# A nanobody against ribosomal protein L29

The binder covers a largely helical surface near the N-terminus of bacterial 50S ribosomal protein L29, where hydrophobic side chains lie among polar and charged ones. It is a 123-residue nanobody.

Target sequence: MTMKLRKNDLLEIKKGGLTAIVAKLTQLQVERAKLAGLKMKNELKNLREPKVIRRAIAQLQTLISQVKEIK

Starting nanobody: QVQLQESGGGLVQAGSSLRLACAATGSSSFSANTGWYRQAPGKQRGMVAIITYNGKTIYADSVKGRFTISRDNAKNTVYLQMNSLKPEDTATYYCHAFSLPSGGGGVRGDNYWGQGTQVTVSS

Numbering is sequential along each chain, not by an antibody scheme. At the start, the binder's framework and CDR2 cover target Leu18, Thr19, Val22 and Thr26, while CDR3 reaches from target Asp9 to Gln27. All changes are in the binder. Every structure and outcome here is a computational prediction, and none is a laboratory measurement.

## Trial 1: positions 56, 105 and 107

The changes are p.Lys56Arg, p.Gly105Thr and p.Val107Phe. Lys56 grazes target Gln29, Gly105 grazes target Thr2, Met3 and Lys24, and Val107 packs against target Asp9, Glu12 and Ile13. The variant ranks far lower, with no reliable pose. Added bulk may crowd CDR3.

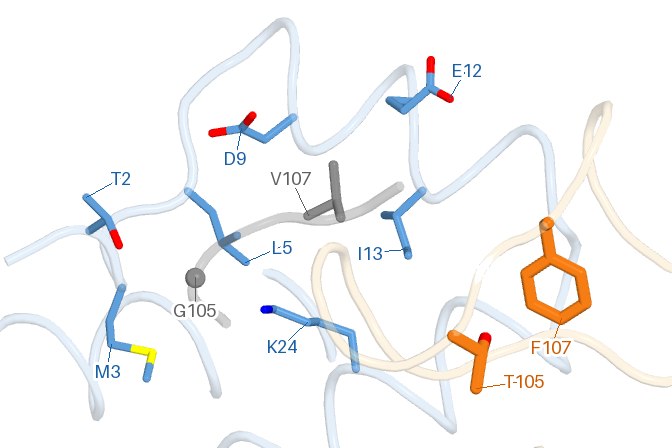
Close-up of p.Val107Phe and p.Gly105Thr, laid onto the earlier pose near target Glu12, Ile13 and Lys24, with old side chains gray, new ones orange and target residues blue. Each close-up shows one of several predicted models, with close polar atoms joined by dashes; the description keeps to bonds found in a majority of the models.

## Trial 2: positions 59, 98 and 106

This trial combines p.Tyr59Phe, p.Phe98Trp and p.Gly106Ile. Tyr59 has no lasting contact, Phe98 rests on target Ile13 and Ala20, and the Gly106 backbone hydrogen-bonds to target Lys24. Predicted affinity falls sharply, and placement is uncertain. The larger ring may not fit, or isoleucine may restrict the loop.

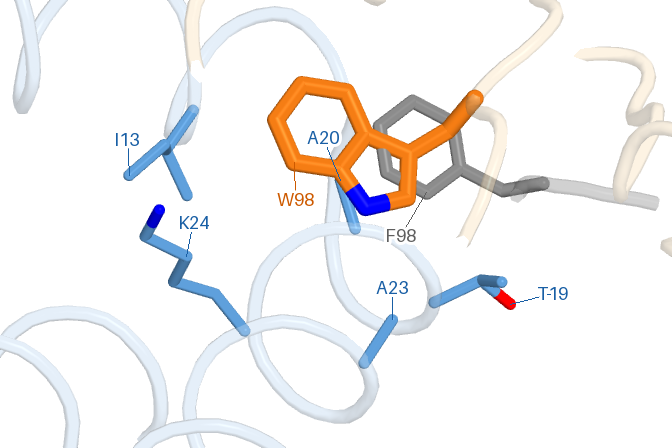
p.Phe98Trp beside target Ile13, Ala20 and Ala23.

## Trial 3: positions 52, 54, 105 and 108

Here p.Thr52Leu, p.Asn54Asp, p.Gly105Pro and p.Arg108Asp come together. Thr52 packs against target Thr26, Asn54 and Gly105 make glancing contacts, and Arg108 forms a salt bridge with target Glu12. The set is predicted to be very harmful, leaving no dependable pose. Repulsion between Asp108 and target Glu12 is one possible cause.

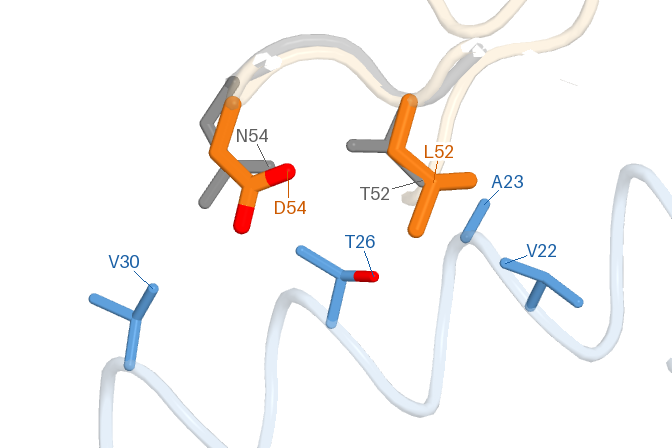
p.Thr52Leu and p.Asn54Asp, laid onto the earlier pose near target Thr26 and Val30.

## Trial 4: positions 34, 103 and 104

The changes are p.Thr34Asn, p.Gly103Leu and p.Gly104Ser. Thr34 brushes target Thr19, Gly103 makes no persistent contact, and the Gly104 backbone hydrogen-bonds to target Lys24. Predicted binding is stronger, and this becomes the best design so far.

Leu103 packs against target Met3, Gln27 and Glu31, Asn34 still brushes Thr19, and Ser104 loses the hydrogen bond. Binder Ile50 and Tyr53 gain packing on target Thr19 and Gln27, respectively. Leucine plausibly helps by burying methionine and the carbon stems of polar side chains, though its effect is not isolated.

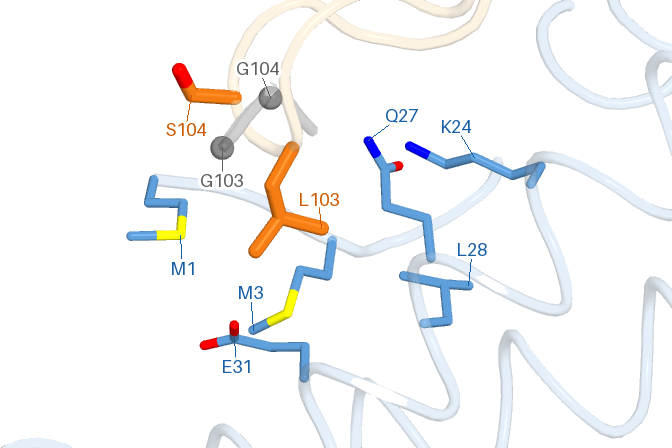
p.Gly103Leu and p.Gly104Ser near target Met3, Lys24, Gln27 and Glu31.

## Trial 5: positions 34, 50 and 102

Next come p.Asn34Phe, p.Ile50Val and p.Ser102Thr. Ile50 covers target Leu18, Thr19 and Val22, while Asn34 and Ser102 only skim target Thr19 and Gln27, respectively. The design ranks much lower and cannot be placed reliably. Valine may underfill the hydrophobic patch, or phenylalanine may disturb CDR1.

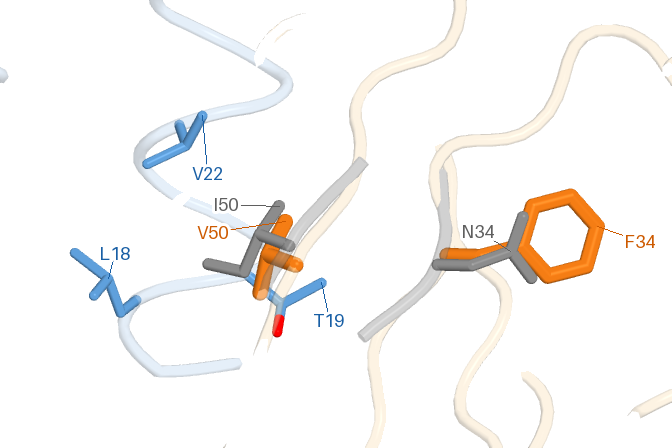
p.Ile50Val and p.Asn34Phe by target Leu18, Thr19 and Val22.

## Trial 6: positions 32, 103, 107 and 108

This trial makes p.Ala32Leu, p.Leu103Gly, p.Val107Phe and p.Arg108Gly. Ala32 has no stable contact, but Leu103 covers target Met3, Gln27 and Glu31, and Val107 and Arg108 both meet target Glu12. Predicted binding is far weaker, with no credible pose. The two glycines probably strip packing from CDR3.

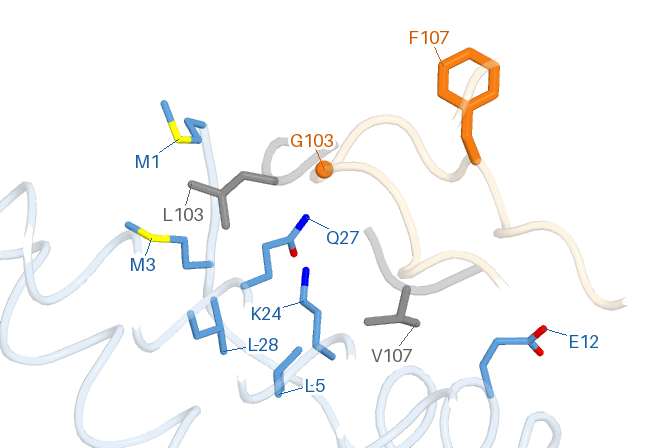
p.Val107Phe and p.Leu103Gly, laid onto the earlier pose near target Met3, Glu12 and Gln27.

## Trial 7: positions 53, 98, 104 and 107

The changes are p.Tyr53Ser, p.Phe98Val, p.Ser104Ala and p.Val107Ile. Tyr53 lies on target Thr26 and Gln27, Phe98 on Ile13 and Ala20, and Val107 on Asp9, Glu12, Ile13 and Lys24. Ser104 has no regular partner. Predicted affinity falls steeply.

Ser53 and Ile107 hold no lasting contacts, Val98 meets target Thr19 and Ala20, and Ala104 reaches target Met1. That small addition seemingly cannot replace the lost packing.

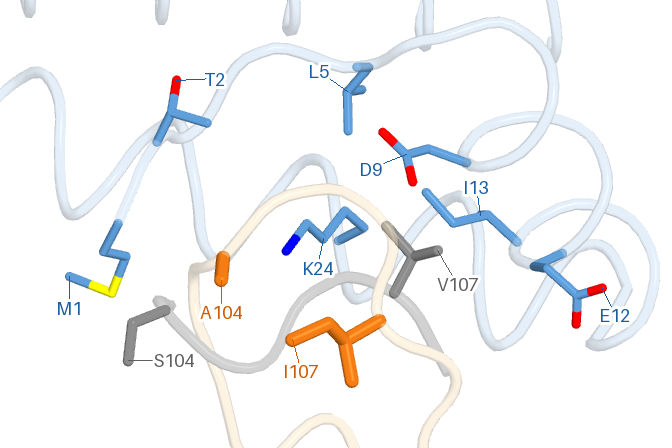
p.Val107Ile and p.Ser104Ala near target Met1, Glu12, Ile13 and Lys24.

## Trial 8: positions 52, 98 and 111

This trial joins p.Thr52Val, p.Phe98Tyr and p.Asn111Ser. Thr52 sits against target Thr26, Phe98 against Ile13 and Ala20, and Asn111 just reaches Gly16. The variant ranks higher, and all three changes carry forward.

Val52 covers target Val22, Ala23 and Thr26, Tyr98 shifts to target Gly16, Thr19 and Ala20, and Ser111 stays marginal. Binder Tyr53 gains a hydrogen bond to the target Gln27 backbone, while contacts from binder Ile50 to Val22 and from Gly106 and Val107 to Lys24 disappear. Swapping a hydroxyl for a methyl at 52 may suit this nonpolar patch without adding bulk.

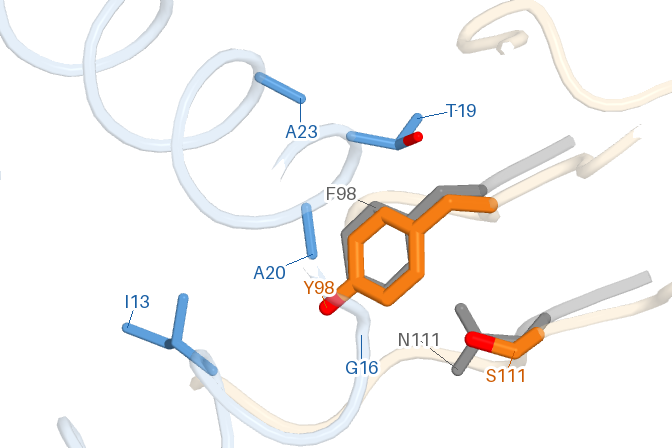
p.Phe98Tyr and p.Asn111Ser beside target Gly16, Thr19 and Ala20.

## Trial 9: positions 54, 96 and 100

The changes are p.Asn54Phe, p.His96Asn and p.Leu100Met. Asn54 grazes target Thr26, His96 packs and hydrogen-bonds with target Thr19, and Leu100 spans target Ala23, Lys24 and Gln27. Together they are predicted to be harmful and are dropped.

Asn96 keeps Thr19 and adds a hydrogen bond to the target Gly16 backbone, Met100 keeps leucine's partners, and Phe54 finds none. The cost may lie in CDR2, where Val52 loses target Thr26 and Tyr53 loses its hydrogen bond.

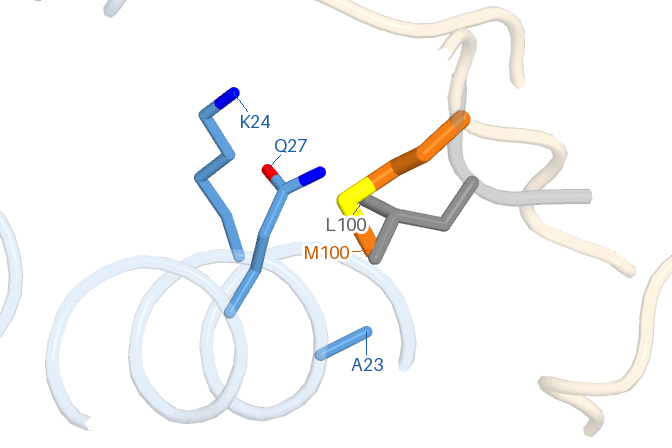
p.Leu100Met against target Ala23, Lys24 and Gln27.

## Trial 10: positions 35, 53 and 98

Here the changes are p.Gly35Thr, p.Tyr53Phe and p.Tyr98Ser. Gly35 skims target Thr19, Tyr53 packs on target Thr26 and Gln27 and bonds to the latter's backbone, and Tyr98 covers target Gly16, Thr19 and Ala20. This design ranks far lower.

Thr35 hydrogen-bonds to target Thr19, but binder Tyr37 loses both its bonds to that residue, suggesting displacement. Phe53 still packs but lacks the bonding hydroxyl, and Ser98 meets the same partners with a much smaller side chain.

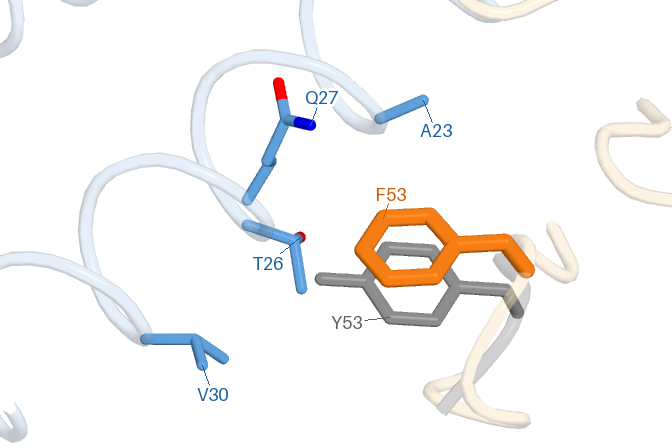
p.Tyr53Phe by target Ala23, Thr26 and Gln27.

## Trial 11: positions 52, 53, 98 and 107

This trial combines p.Val52Thr, p.Tyr53Ala, p.Tyr98Phe and p.Val107Phe. Val52 and Tyr53 share target Thr26, Tyr98 lies over target Gly16 to Ala20, and Val107 meets target Asp9, Glu12 and Ile13. Predicted affinity falls heavily, and no pose is trustworthy. Thr52 and Phe98 are tolerated in earlier designs, so Ala53 and Phe107 are likelier causes.

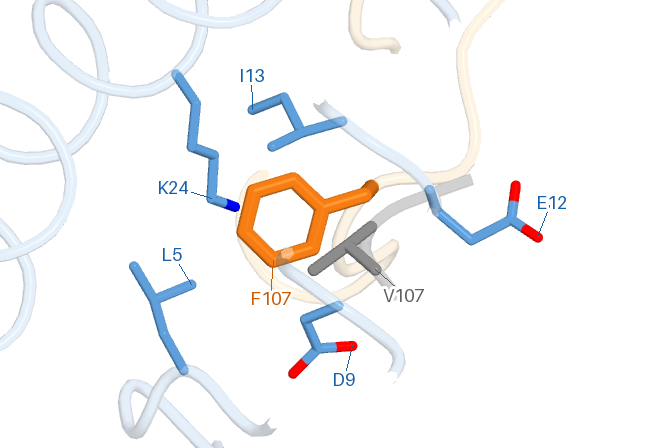
p.Val107Phe near target Asp9, Glu12 and Ile13.

## Trial 12: positions 33, 52 and 54

The changes are p.Asn33Asp, p.Val52Leu and p.Asn54Asp. Asn33 packs against target Ala23, Val52 against Val22, Ala23 and Thr26, and Asn54 brushes Thr26. Predicted binding is much weaker, without a settled pose. Charge beside a nonpolar patch may be costly, and leucine may be too long.

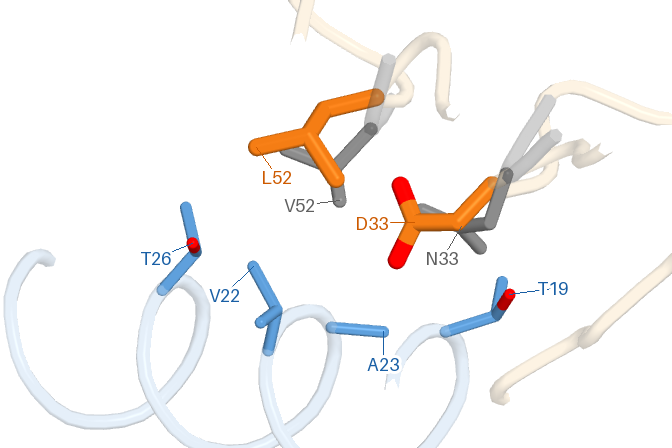
p.Val52Leu and p.Asn33Asp beside target Val22, Ala23 and Thr26.

## Trial 13: positions 98, 101, 103 and 107

CDR3 receives p.Tyr98Arg, p.Pro101Gln, p.Leu103Ile and p.Val107Gly. Tyr98 covers target Gly16 to Ala20, the Pro101 backbone bonds to target Gln27, Leu103 meets target Gln27 and Glu31, and Val107 target Asp9, Glu12 and Ile13. The combination is predicted to be very harmful, and placement is unresolved. Losing proline's rigidity and valine's packing may loosen the loop.

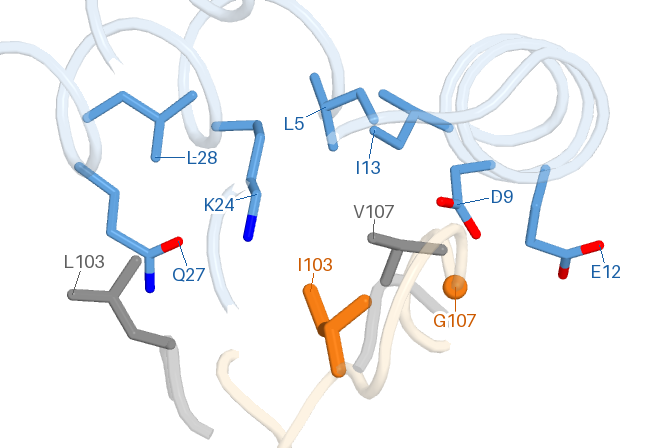
p.Leu103Ile and p.Val107Gly, laid onto the earlier pose near target Glu12, Ile13 and Gln27.

## Trial 14: positions 52, 98, 100 and 103

Next are p.Val52Leu, p.Tyr98Phe, p.Leu100Asp and p.Leu103Arg. Val52 and Tyr98 pack along the target helix, Leu100 covers target Ala23, Lys24 and Gln27, and Leu103 target Gln27 and Glu31. The variant ranks far lower, with no convincing pose. The new charges could complement target Lys24 and Glu31, but perhaps cannot replace the leucines' packing.

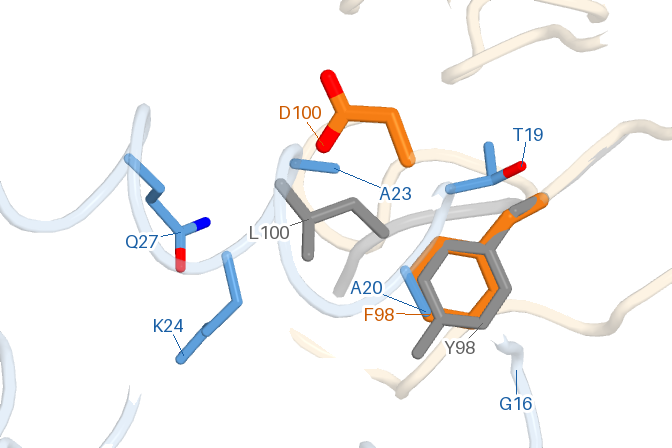
p.Tyr98Phe and p.Leu100Asp, laid onto the earlier pose near target Ala20, Ala23 and Lys24.

## Trial 15: positions 30, 96, 102 and 108

The changes are p.Phe30Ser, p.His96Asn, p.Ser102Pro and p.Arg108Leu. Phe30 has no lasting contact, His96 bonds to target Thr19, Ser102 grazes target Gln27, and Arg108 pairs with target Glu12. Predicted affinity rises, making this the best design so far.

Leu108 trades the salt bridge for packing on target Asp9, Glu12 and Ile13. Asn96 again bonds to target Gly16 and Thr19, and binder Tyr37 adds a bond to the target Leu18 backbone. Ser30 and Pro102 gain no contacts, though proline may stiffen the loop. Because Asn96 also appears in trial 9, its companions probably matter.

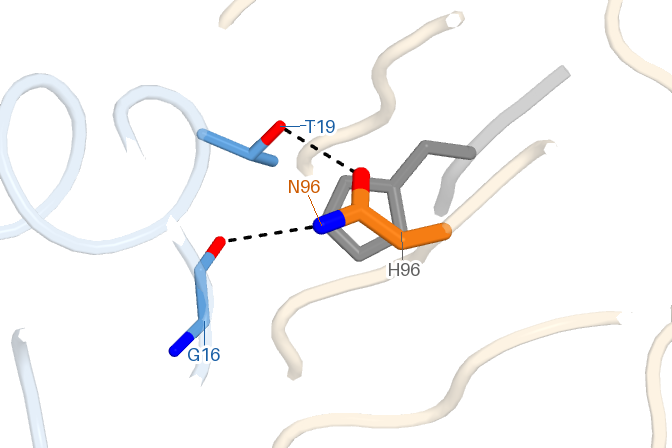
p.His96Asn beside target Gly16 and Thr19.

## Trial 16: positions 35, 53, 96 and 100

This trial makes p.Gly35His, p.Tyr53Phe, p.Asn96Ser and p.Leu100Ile. Gly35 skims target Thr19, Tyr53 bonds to the target Gln27 backbone, Asn96 to target Gly16 and Thr19, and Leu100 spans target Ala23, Lys24 and Gln27. Predicted binding is far weaker.

The pose shifts: His35 presses on target Thr19, Ser96 loses contact, and binder Tyr37 loses its bonds to the target backbone. Phe53 lacks its hydrogen bond, and Ile100 misses target Lys24. Crowding around Thr19 may contribute.

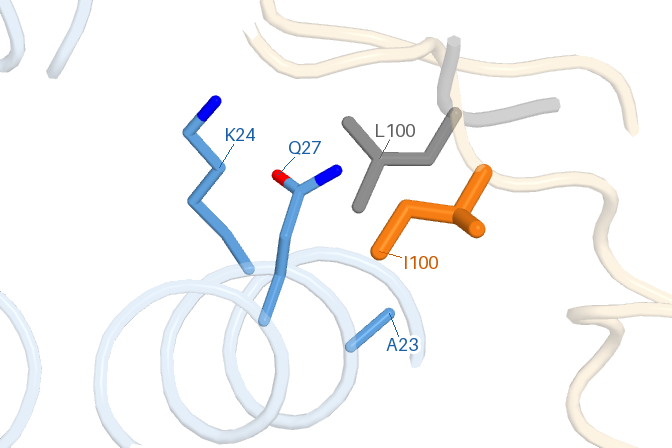
p.Leu100Ile near target Ala23, Lys24 and Gln27.

## Trial 17: positions 52, 100, 102 and 104

The changes are p.Val52Thr, p.Leu100Asp, p.Pro102Thr and p.Ser104Met. Val52 and Leu100 pack around target Ala23, Pro102 brushes target Gln27, and Ser104 has no stable partner. The result ranks much lower.

Asp100 forms a salt bridge with target Lys24 but leaves Ala23. Thr52 and Met104 touch the target only lightly, Thr102 loses contact, and binder Tyr53 loses its hydrogen bond. An exposed ion pair seems a poor exchange for buried surface.

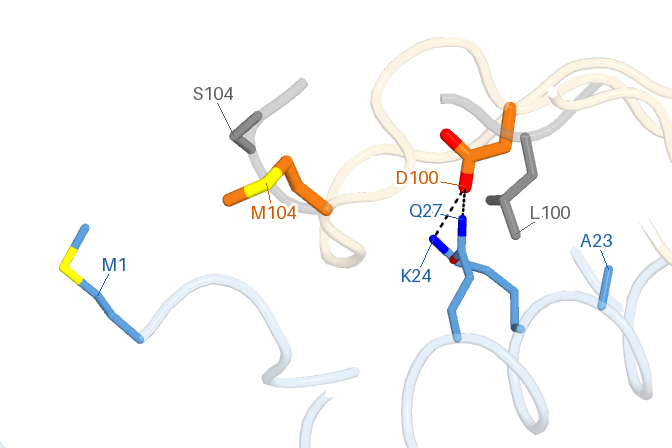
p.Leu100Asp and p.Ser104Met near target Met1, Lys24 and Gln27.

## Trial 18: positions 33, 98 and 100

This trial combines p.Asn33Leu, p.Tyr98Asp and p.Leu100Asn. All three old residues pack against target Ala23, with Tyr98 also covering Ala20, and Leu100 Lys24 and Gln27. Predicted affinity falls sharply, and no reliable pose emerges. Small polar replacements at 98 and 100 probably suit these alanines poorly.

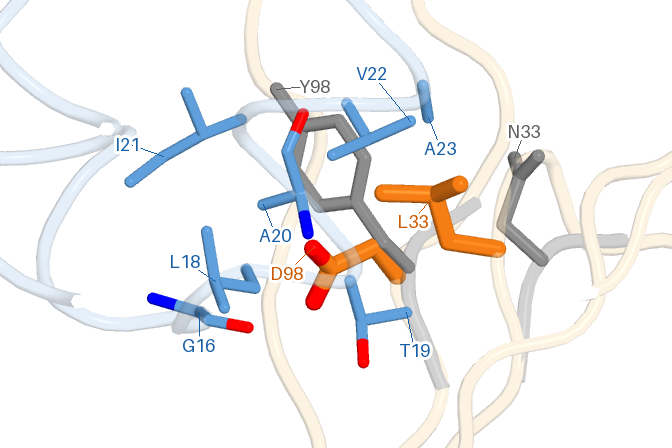
p.Tyr98Asp and p.Asn33Leu, laid onto the earlier pose near target Thr19, Ala20 and Ala23.

## The final design

The overall best is the trial 15 design, carrying the changes from trials 4, 8 and 15. It ranks far higher than the start, and its interface is predicted with confidence.

Final nanobody: QVQLQESGGGLVQAGSSLRLACAATGSSSSSANNGWYRQAPGKQRGMVAIIVYNGKTIYADSVKGRFTISRDNAKNTVYLQMNSLKPEDTATYYCNAYSLPPLSGGVLGDSYWGQGTQVTVSS

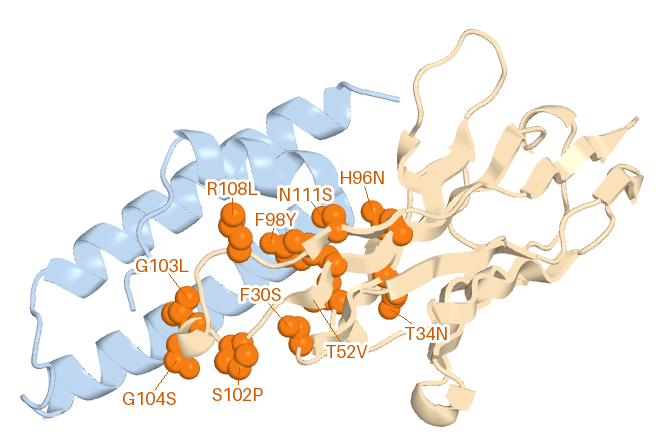
The final complex, with the target pale blue, the binder pale orange and side chains that differ from the start as orange spheres.

## What this target wants

No change is tested alone, so these preferences are inferences. The predictions favor hydrogen bonds around target Thr19, made by binder Tyr37 and Asn96, with a small glycine at binder position 35. Along the helix from target Leu18 to Gln27, they favor mostly hydrophobic cover: Met47, Ile50 and Ile58, a compact valine at 52, an aromatic ring at 98 and leucine at 100. Binder Tyr53 supplies both a ring and a hydroxyl for the target Gln27 backbone. At the edges, they favor binder Leu103 by target Met3 and Glu31, and Val107 and Leu108 by target Asp9, with Leu108 extending to Glu12 and Ile13.

The predictions disfavor variants with larger side chains at binder positions 35, 52 or 107, without the ring at 53 or 98, or with charged or polar residues at 100. A salt bridge appears optional on this surface, and a poor reason to give up packing.